# Minibinder substitutions against a Burkholderiales UPF0102 protein

The starting design was a 73-residue helical minibinder against the UPF0102 protein BURKHO8Y_240212 from Burkholderiales.

Target sequence, possibly a single domain: MSKSLGDAFEAHALHYLERQRMRLVARNVRCRGGEIDLVMMDERGALVFVEVRARKGRGFADAATSIGVTKRERLVRAAQHYLATWRGALPACRFDVIAFDAGRIRWLPDAFRADES

Starting binder: MSSEEMLKEIEKILKKFKEEKFLEILNELREFIKENPDMSEEVLRGLIINFIKIMIQKTKDPELKEELKKLLQ

Predicted structure:
């Protein structure tokens, strides 16, 4: 998928999450060996690390809703790097997935935890 | 304007300006749509609008930019 088309899906996901009363904190956070598509803050002050997926529609939940071990490791690495510069008390954190699947936008809050290895 | 009408208008404009790279990206979007036939018109229109905005941001051609902006009105 081209970068421009991927950016269009990310923009849609961002807009969707903003309508859920979340606000953007950072976008396209990168470190060596990891990256995060969106960093959001929910209404309660939790940091939400978001992965955006635009895959062709298909049946098994693993294809649409779960993230492979390598991708989870990359997300966690980028989140840890991001939080290393956080000032003050560490906020509650979670990992969410936004999937464009089966003709719908699917928001999977708390899709996995950093300590699931 | 329907999503199909928007796609046709985008294609017409991009061909007029010989924008081969944007046309390749438009073809990728059309393939995604074919693979996801149950996509709601609302989601599809939103994706198309985002694509138009990205092209406006990226192009250095003021005439192309103006033509694309007309599609957002």
């Amino acid at each position: 998928m081209s970068k421009s088309l991927g950016d269009a899906f990310e923009a849609h996901a961002l807009h969707y999450l903003e309508r859920q009363r979340m606000r953007l904190v950072a976008r396209n956070v990168r470190c060596r060996g990891g990256e995060i598509d969106l960093v959001m803050m929910d209404e309660r002050g939790a940091l939400v690390f978001v992965e955006v997926r635009a895959r062709k529609g298909r049946g098994f939940a693993d294809a649409a809703t779960s993230i492979g071990v390598t991708k989870r490791e990359r997300l966690v690495r980028a989140a840890q790097h991001y939080l290393a510069t956080w000032r003050g008390a560490l906020p509650a954190c979670r990992f969410d997935v936004i999937a464009f699947d089966a003709g719908r936008i699917r928001w999977l809050p708390d899709a996995f935890r950093a300590d699931e290895s | 304007m329907s999503s199909e009408e928007m796609l046709k208008e985008i294609e017409k404009i991009l061909k007029k300006f010989k924008e081969e790279k944007f046309l390749e990206i438009l073809n990728e979007l059309r393939e995604f749509i074919k693979e996801n036939p149950d996509m709601s018109e609302e989601v599809l229109r939103g994706l198309i609008i985002n694509f138009i905005k990205i092209m406006i941001q990226k192009t250095k051609d003021p005439e192309l930019k103006e033509e694309l902006k007309k599609l957002l009105q």

The binder's helices 2 and 3 lay against the target's N-terminal segment, mainly Ser2 to His12. The loop between them reached target Gly103, and the start of helix 3 sat beside target Phe100. All structures and binding effects here came from evaluating computed models, and none was measured. Each mutant was compared with its parent, the best design up to that point.

## The connecting loop and helix 3

M39I was predicted to be advantageous and became the parent. Binder Met39 had rested against target Gly103, and Ile39 did the same, while binder Phe32 lost its contact with target Ala54. These contacts did not explain the gain, although a branched, less flexible side chain may have steadied the loop.

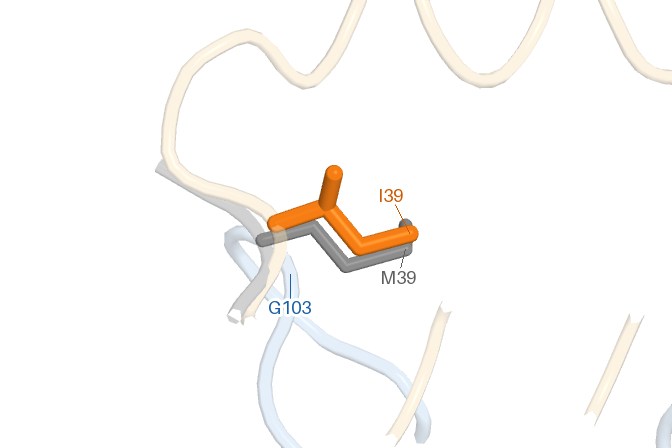
M39I beside target Gly103, with the old side chain in gray, the new one in orange and target residues in blue. Dashes in these pictures mark polar contacts in a single prediction; the text counts only contacts that most of the models share.

N50A gave a predicted loss. In helix 3, binder Asn50 had hydrogen-bonded to the backbone of target Ala8 and touched both Ala8 and Ala11. Alanine kept only the nonpolar contact with Ala8, so the missing amide and shorter reach were the likely cost.

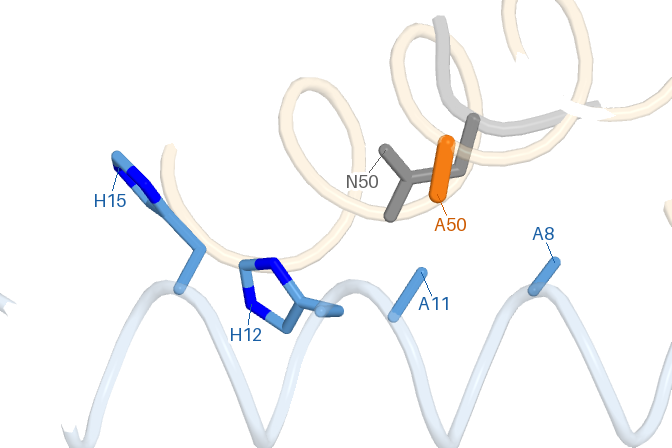
N50A with target Ala8, Ala11, His12 and His15.

E42I was predicted to be damaging. Binder Glu42, near the start of helix 3, had formed a salt bridge with target Arg19. Isoleucine has no charge to offer an arginine, and the mutant could not be placed reliably on the target.

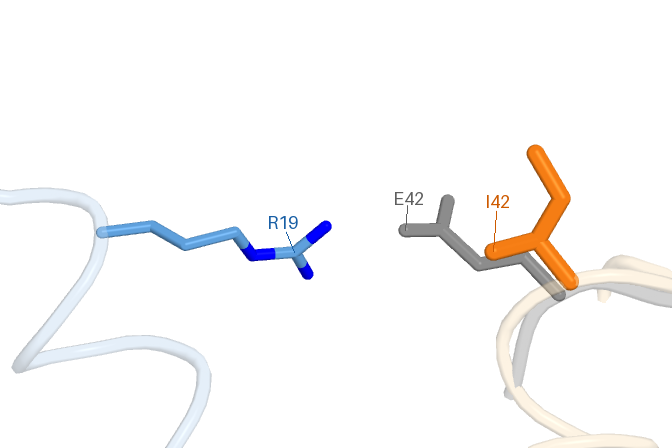
E42I near target Arg19.

For I54R, the prediction was a loss. Binder Ile54 in helix 3 had lain against target Asp7 and Ala8. An arginine might look like a good partner for the aspartate, but no dependable binding arrangement emerged. The position probably needed compact nonpolar bulk more than a charge.

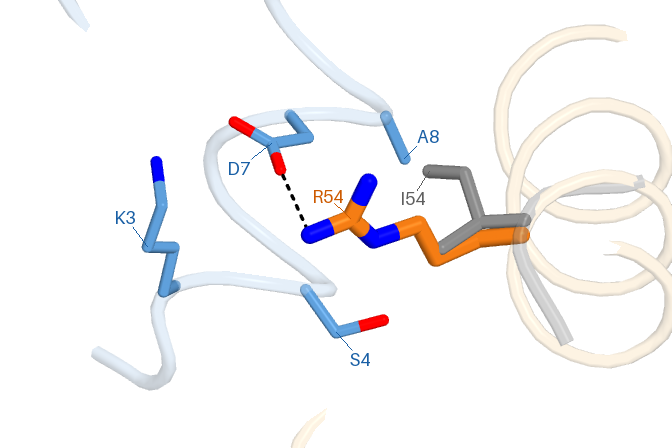
I54R with target Lys3, Ser4, Asp7 and Ala8.

N36L was predicted to be damaging. Binder Asn36 in the loop had only grazed target Lys56, Ala102, Gly103 and their neighbors, whereas leucine made firmer contact with Ala102 and Gly103. The added packing did not account for the result. Asparagine may simply have suited the loop's shape better.

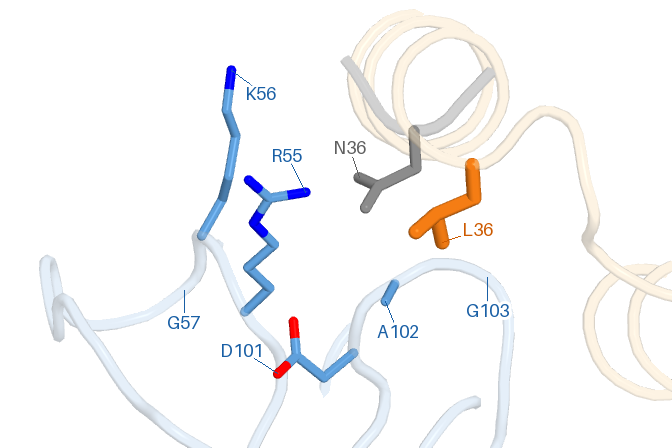
N36L between target Arg55 to Gly57 and Asp101 to Gly103.

I39N brought a predicted loss. Like the parent's isoleucine, binder Asn39 touched target Gly103, and it added a hydrogen bond to that residue's backbone. A polar group has to shed water to make such a bond, which may be why it did not repay the loss of a nonpolar side chain.

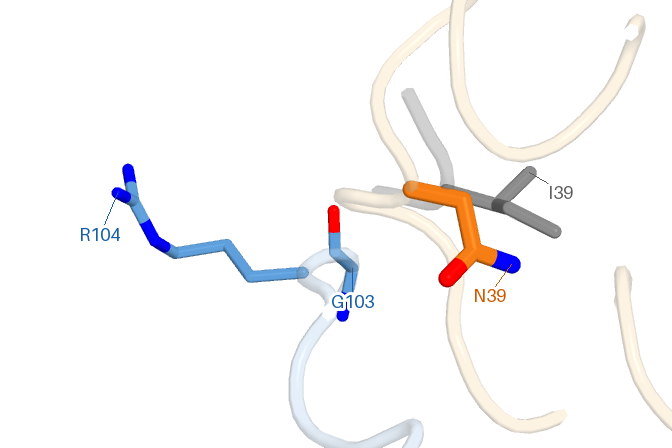
I39N with target Gly103 and Arg104.

## Around the target's N-terminus

E28W was predicted to be severely damaging. Binder Glu28 in helix 2 had touched target Met1, Ser2 and Leu5, and hydrogen-bonded to both the backbone and side chain of Ser2. The tryptophan mutant's placement was uncertain. A large indole cannot accept hydrogen bonds as a carboxylate does, and it may also have crowded the site.

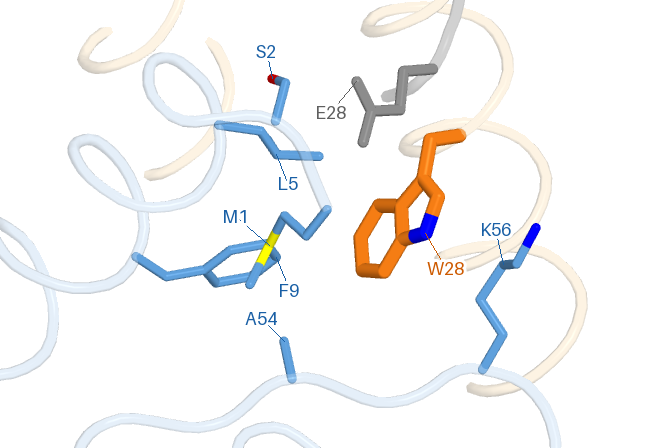
E28W with target Met1, Ser2, Leu5, Phe9, Ala54 and Lys56.

K58R was predicted to be tolerated, with no real change, so the parent kept lysine. Binder Arg58 in helix 3 preserved the lysine's hydrogen bond to target Ser4 and added a salt bridge with Asp7. It also came close to the positively charged target Lys3, so attraction and repulsion may have cancelled.

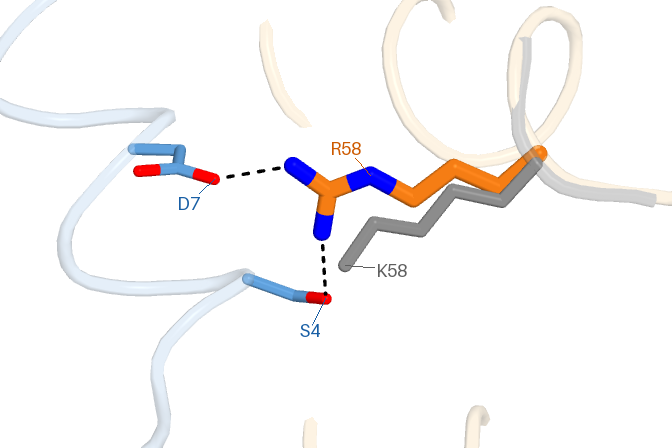
K58R with target Ser4 and Asp7.

L29R produced a large predicted loss. Binder Leu29 in helix 2 had made a hydrophobic contact with target Leu5, and with arginine the model found no convincing complex. Burying a charge against a leucine is expensive, which was a plausible cause.

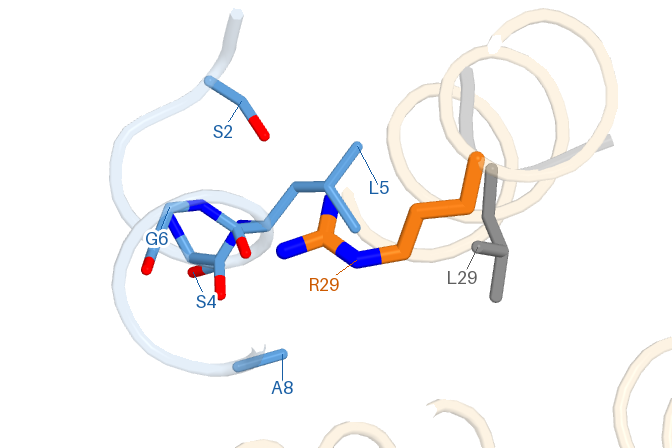
L29R, laid onto the parent's pose, with target Ser2, Ser4, Leu5, Gly6 and Ala8.

## Facing Phe100, Lys56 and Phe9

V43H was predicted to be damaging. Binder Val43 in helix 3 had sat against the ring of target Phe100, and the histidine mutant had no well-defined position on the target. The larger, more polar imidazole was probably a poor substitute at this hydrophobic contact.

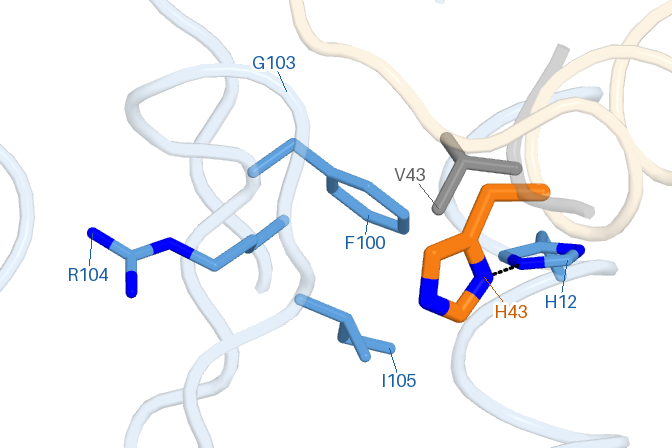
V43H with target His12, Phe100, Gly103, Arg104 and Ile105.

E35D left predicted binding essentially unchanged and was not carried forward. Binder Glu35 in helix 2 had leaned against target Lys56, while the shorter aspartate made no consistent contact with the target. That peripheral contact apparently contributed little, at least while the negative charge remained.

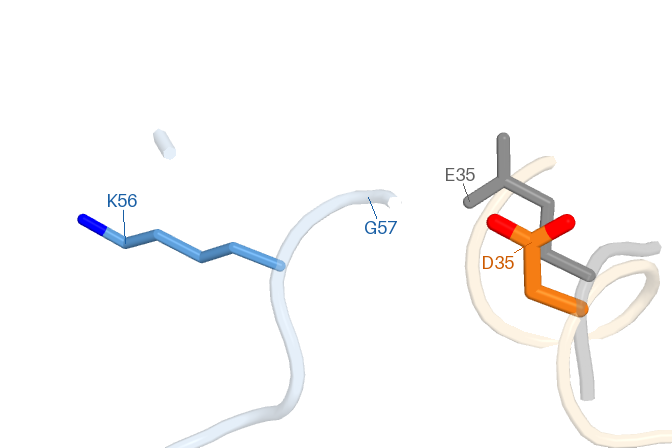
E35D near target Lys56 and Gly57.

With L47F came a large predicted loss. Binder Leu47 in helix 3 had nestled against target Phe9 and His12, and the mutant could not be positioned with confidence. Phenylalanine is hydrophobic too, so shape was the likelier problem: its rigid ring may not have fitted where leucine did.

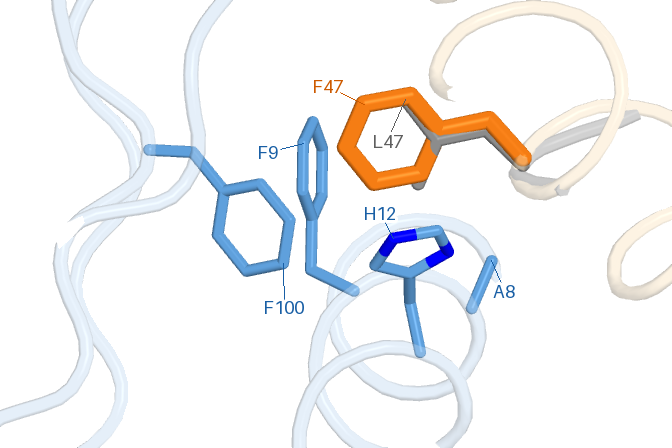
L47F, laid onto the parent's pose, with target Ala8, Phe9, His12 and Phe100.

V43S was predicted to be strongly damaging. It replaced the binder valine against target Phe100 with a small hydroxyl-bearing side chain, and the binding arrangement became unreliable. Both a larger and a smaller polar residue had now fared worse here, suggesting that Phe100 favored a nonpolar partner.

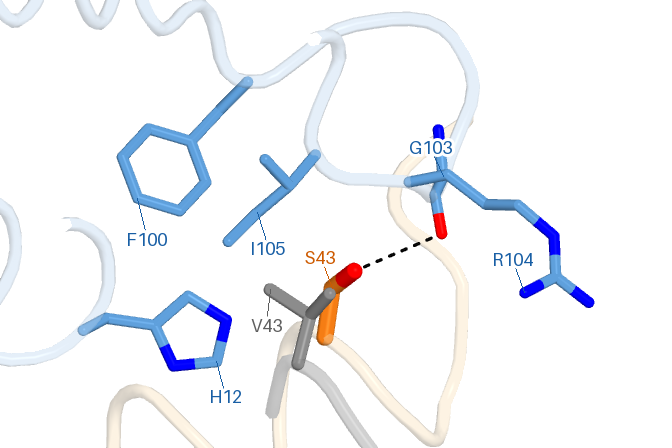
V43S with target His12, Phe100, Gly103, Arg104 and Ile105.

## Helix 3 along the target's first helix

N50S was predicted to be damaging and gave no trustworthy model of the complex. Serine can donate a hydrogen bond, but it was probably too short to reproduce binder Asn50's bond to the target Ala8 backbone and its contact with Ala11.

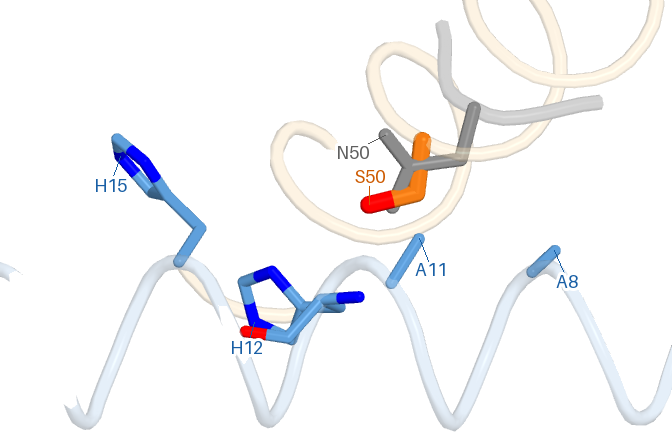
N50S with target Ala8, Ala11, His12 and His15.

E42A resulted in a predicted loss. The binder's salt bridge with target Arg19 disappeared, and alanine made no lasting contact in its place. Since isoleucine had also done worse, the common factor appeared to be the missing carboxylate.

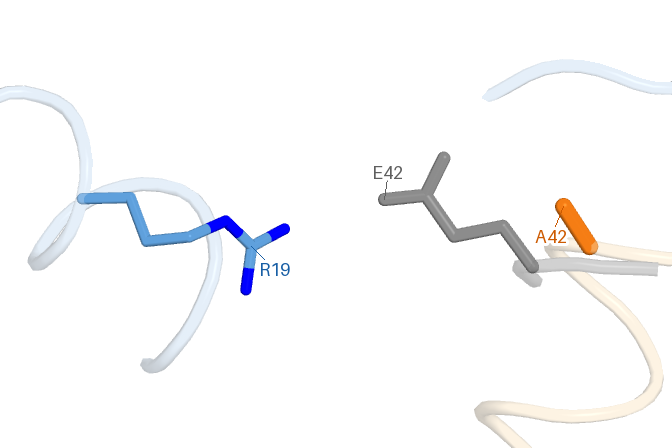
E42A near target Arg19.

For N50M, the prediction was again a loss, with the binder's placement left unresolved. Methionine has the length that alanine and serine lack, but it cannot donate a hydrogen bond to target Ala8. Taken together, the substitutions suggested that binder position 50 needed both the reach and the amide of asparagine.

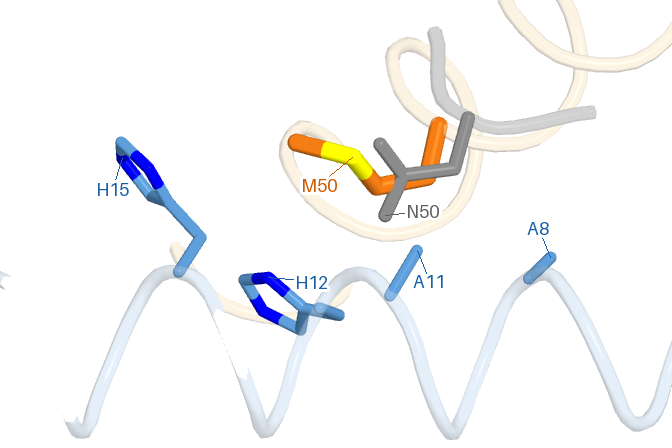
N50M with target Ala8, Ala11, His12 and His15.

F51V was predicted to be highly advantageous and became the parent, with Ile39 retained. Binder Phe51 in helix 3 had only brushed target Ala8, and valine made similarly faint contact with Leu5 and Ala8. The clearer changes were elsewhere: binder Asn36 settled against target Ala102, and binder Ile54 reached target Ser4. Removing the bulky ring may have let the binder seat more closely, making the benefit indirect.

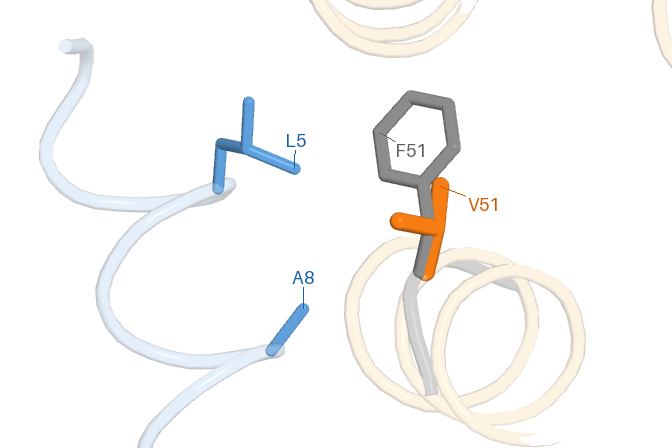
F51V with target Leu5 and Ala8.

## Helix 2 beside Gly103

F32Y yielded a predicted gain and was kept. In the parent, binder Phe32 had lain against target Phe9 and Gly103. Tyrosine preserved both contacts and added a hydrogen bond to the Gly103 backbone. The likely advantage was that, unlike I39N, it supplied this bond while keeping the nonpolar surface already in use.

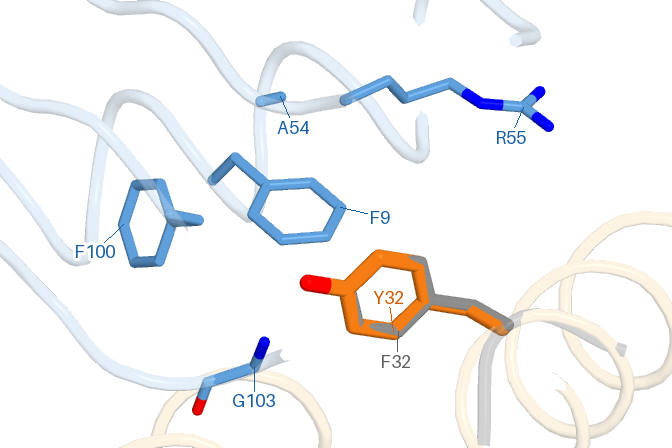
F32Y with target Phe9, Ala54, Arg55, Phe100 and Gly103.

## What this target wants from a binder

The best design overall was M39I+F51V+F32Y, a large predicted gain over the start, with a confidently modelled interface.

Final binder: MSSEEMLKEIEKILKKFKEEKFLEILNELREYIKENPDISEEVLRGLIINVIKIMIQKTKDPELKEELKKLLQ

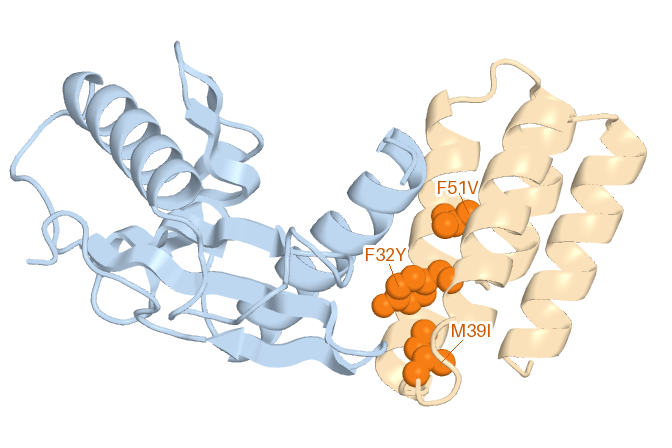
The whole final complex, with the target in pale blue, the binder in pale orange and side chains that differ from the start as orange spheres.

The predictions favored a closely fitted hydrophobic center: binder Leu29 against target Leu5, Val43 against Phe100, Leu47 against Phe9 and Ala8, and Ile54 against Ser4, Asp7 and Ala8. Beside these, binder position 51 did much better with valine than with phenylalanine, and loop position 39 did best with isoleucine.

The favored polar contacts were largely with the target's backbone. Binder Glu28 bonded to Ser2, Asn50 to Ala8 and Tyr32 to Gly103, while the backbone of the binder's loop, at Asp38 and Ser40, bonded to Arg104 and Gly103. Asparagine was preferred to leucine at binder position 36. Glutamate was preferred at 42, probably for pairing with target Arg19, although that salt bridge was not among the final model's contacts. Positions 35 and 58 accepted substitutions that kept their charge.

The predictions argued against polar or charged side chains in the hydrophobic center, large rings at binder positions 28, 47 and 51, and giving up the amide at 50. An extra hydrogen bond or salt bridge was not enough by itself, and the added bond that came with a predicted gain left the existing packing intact.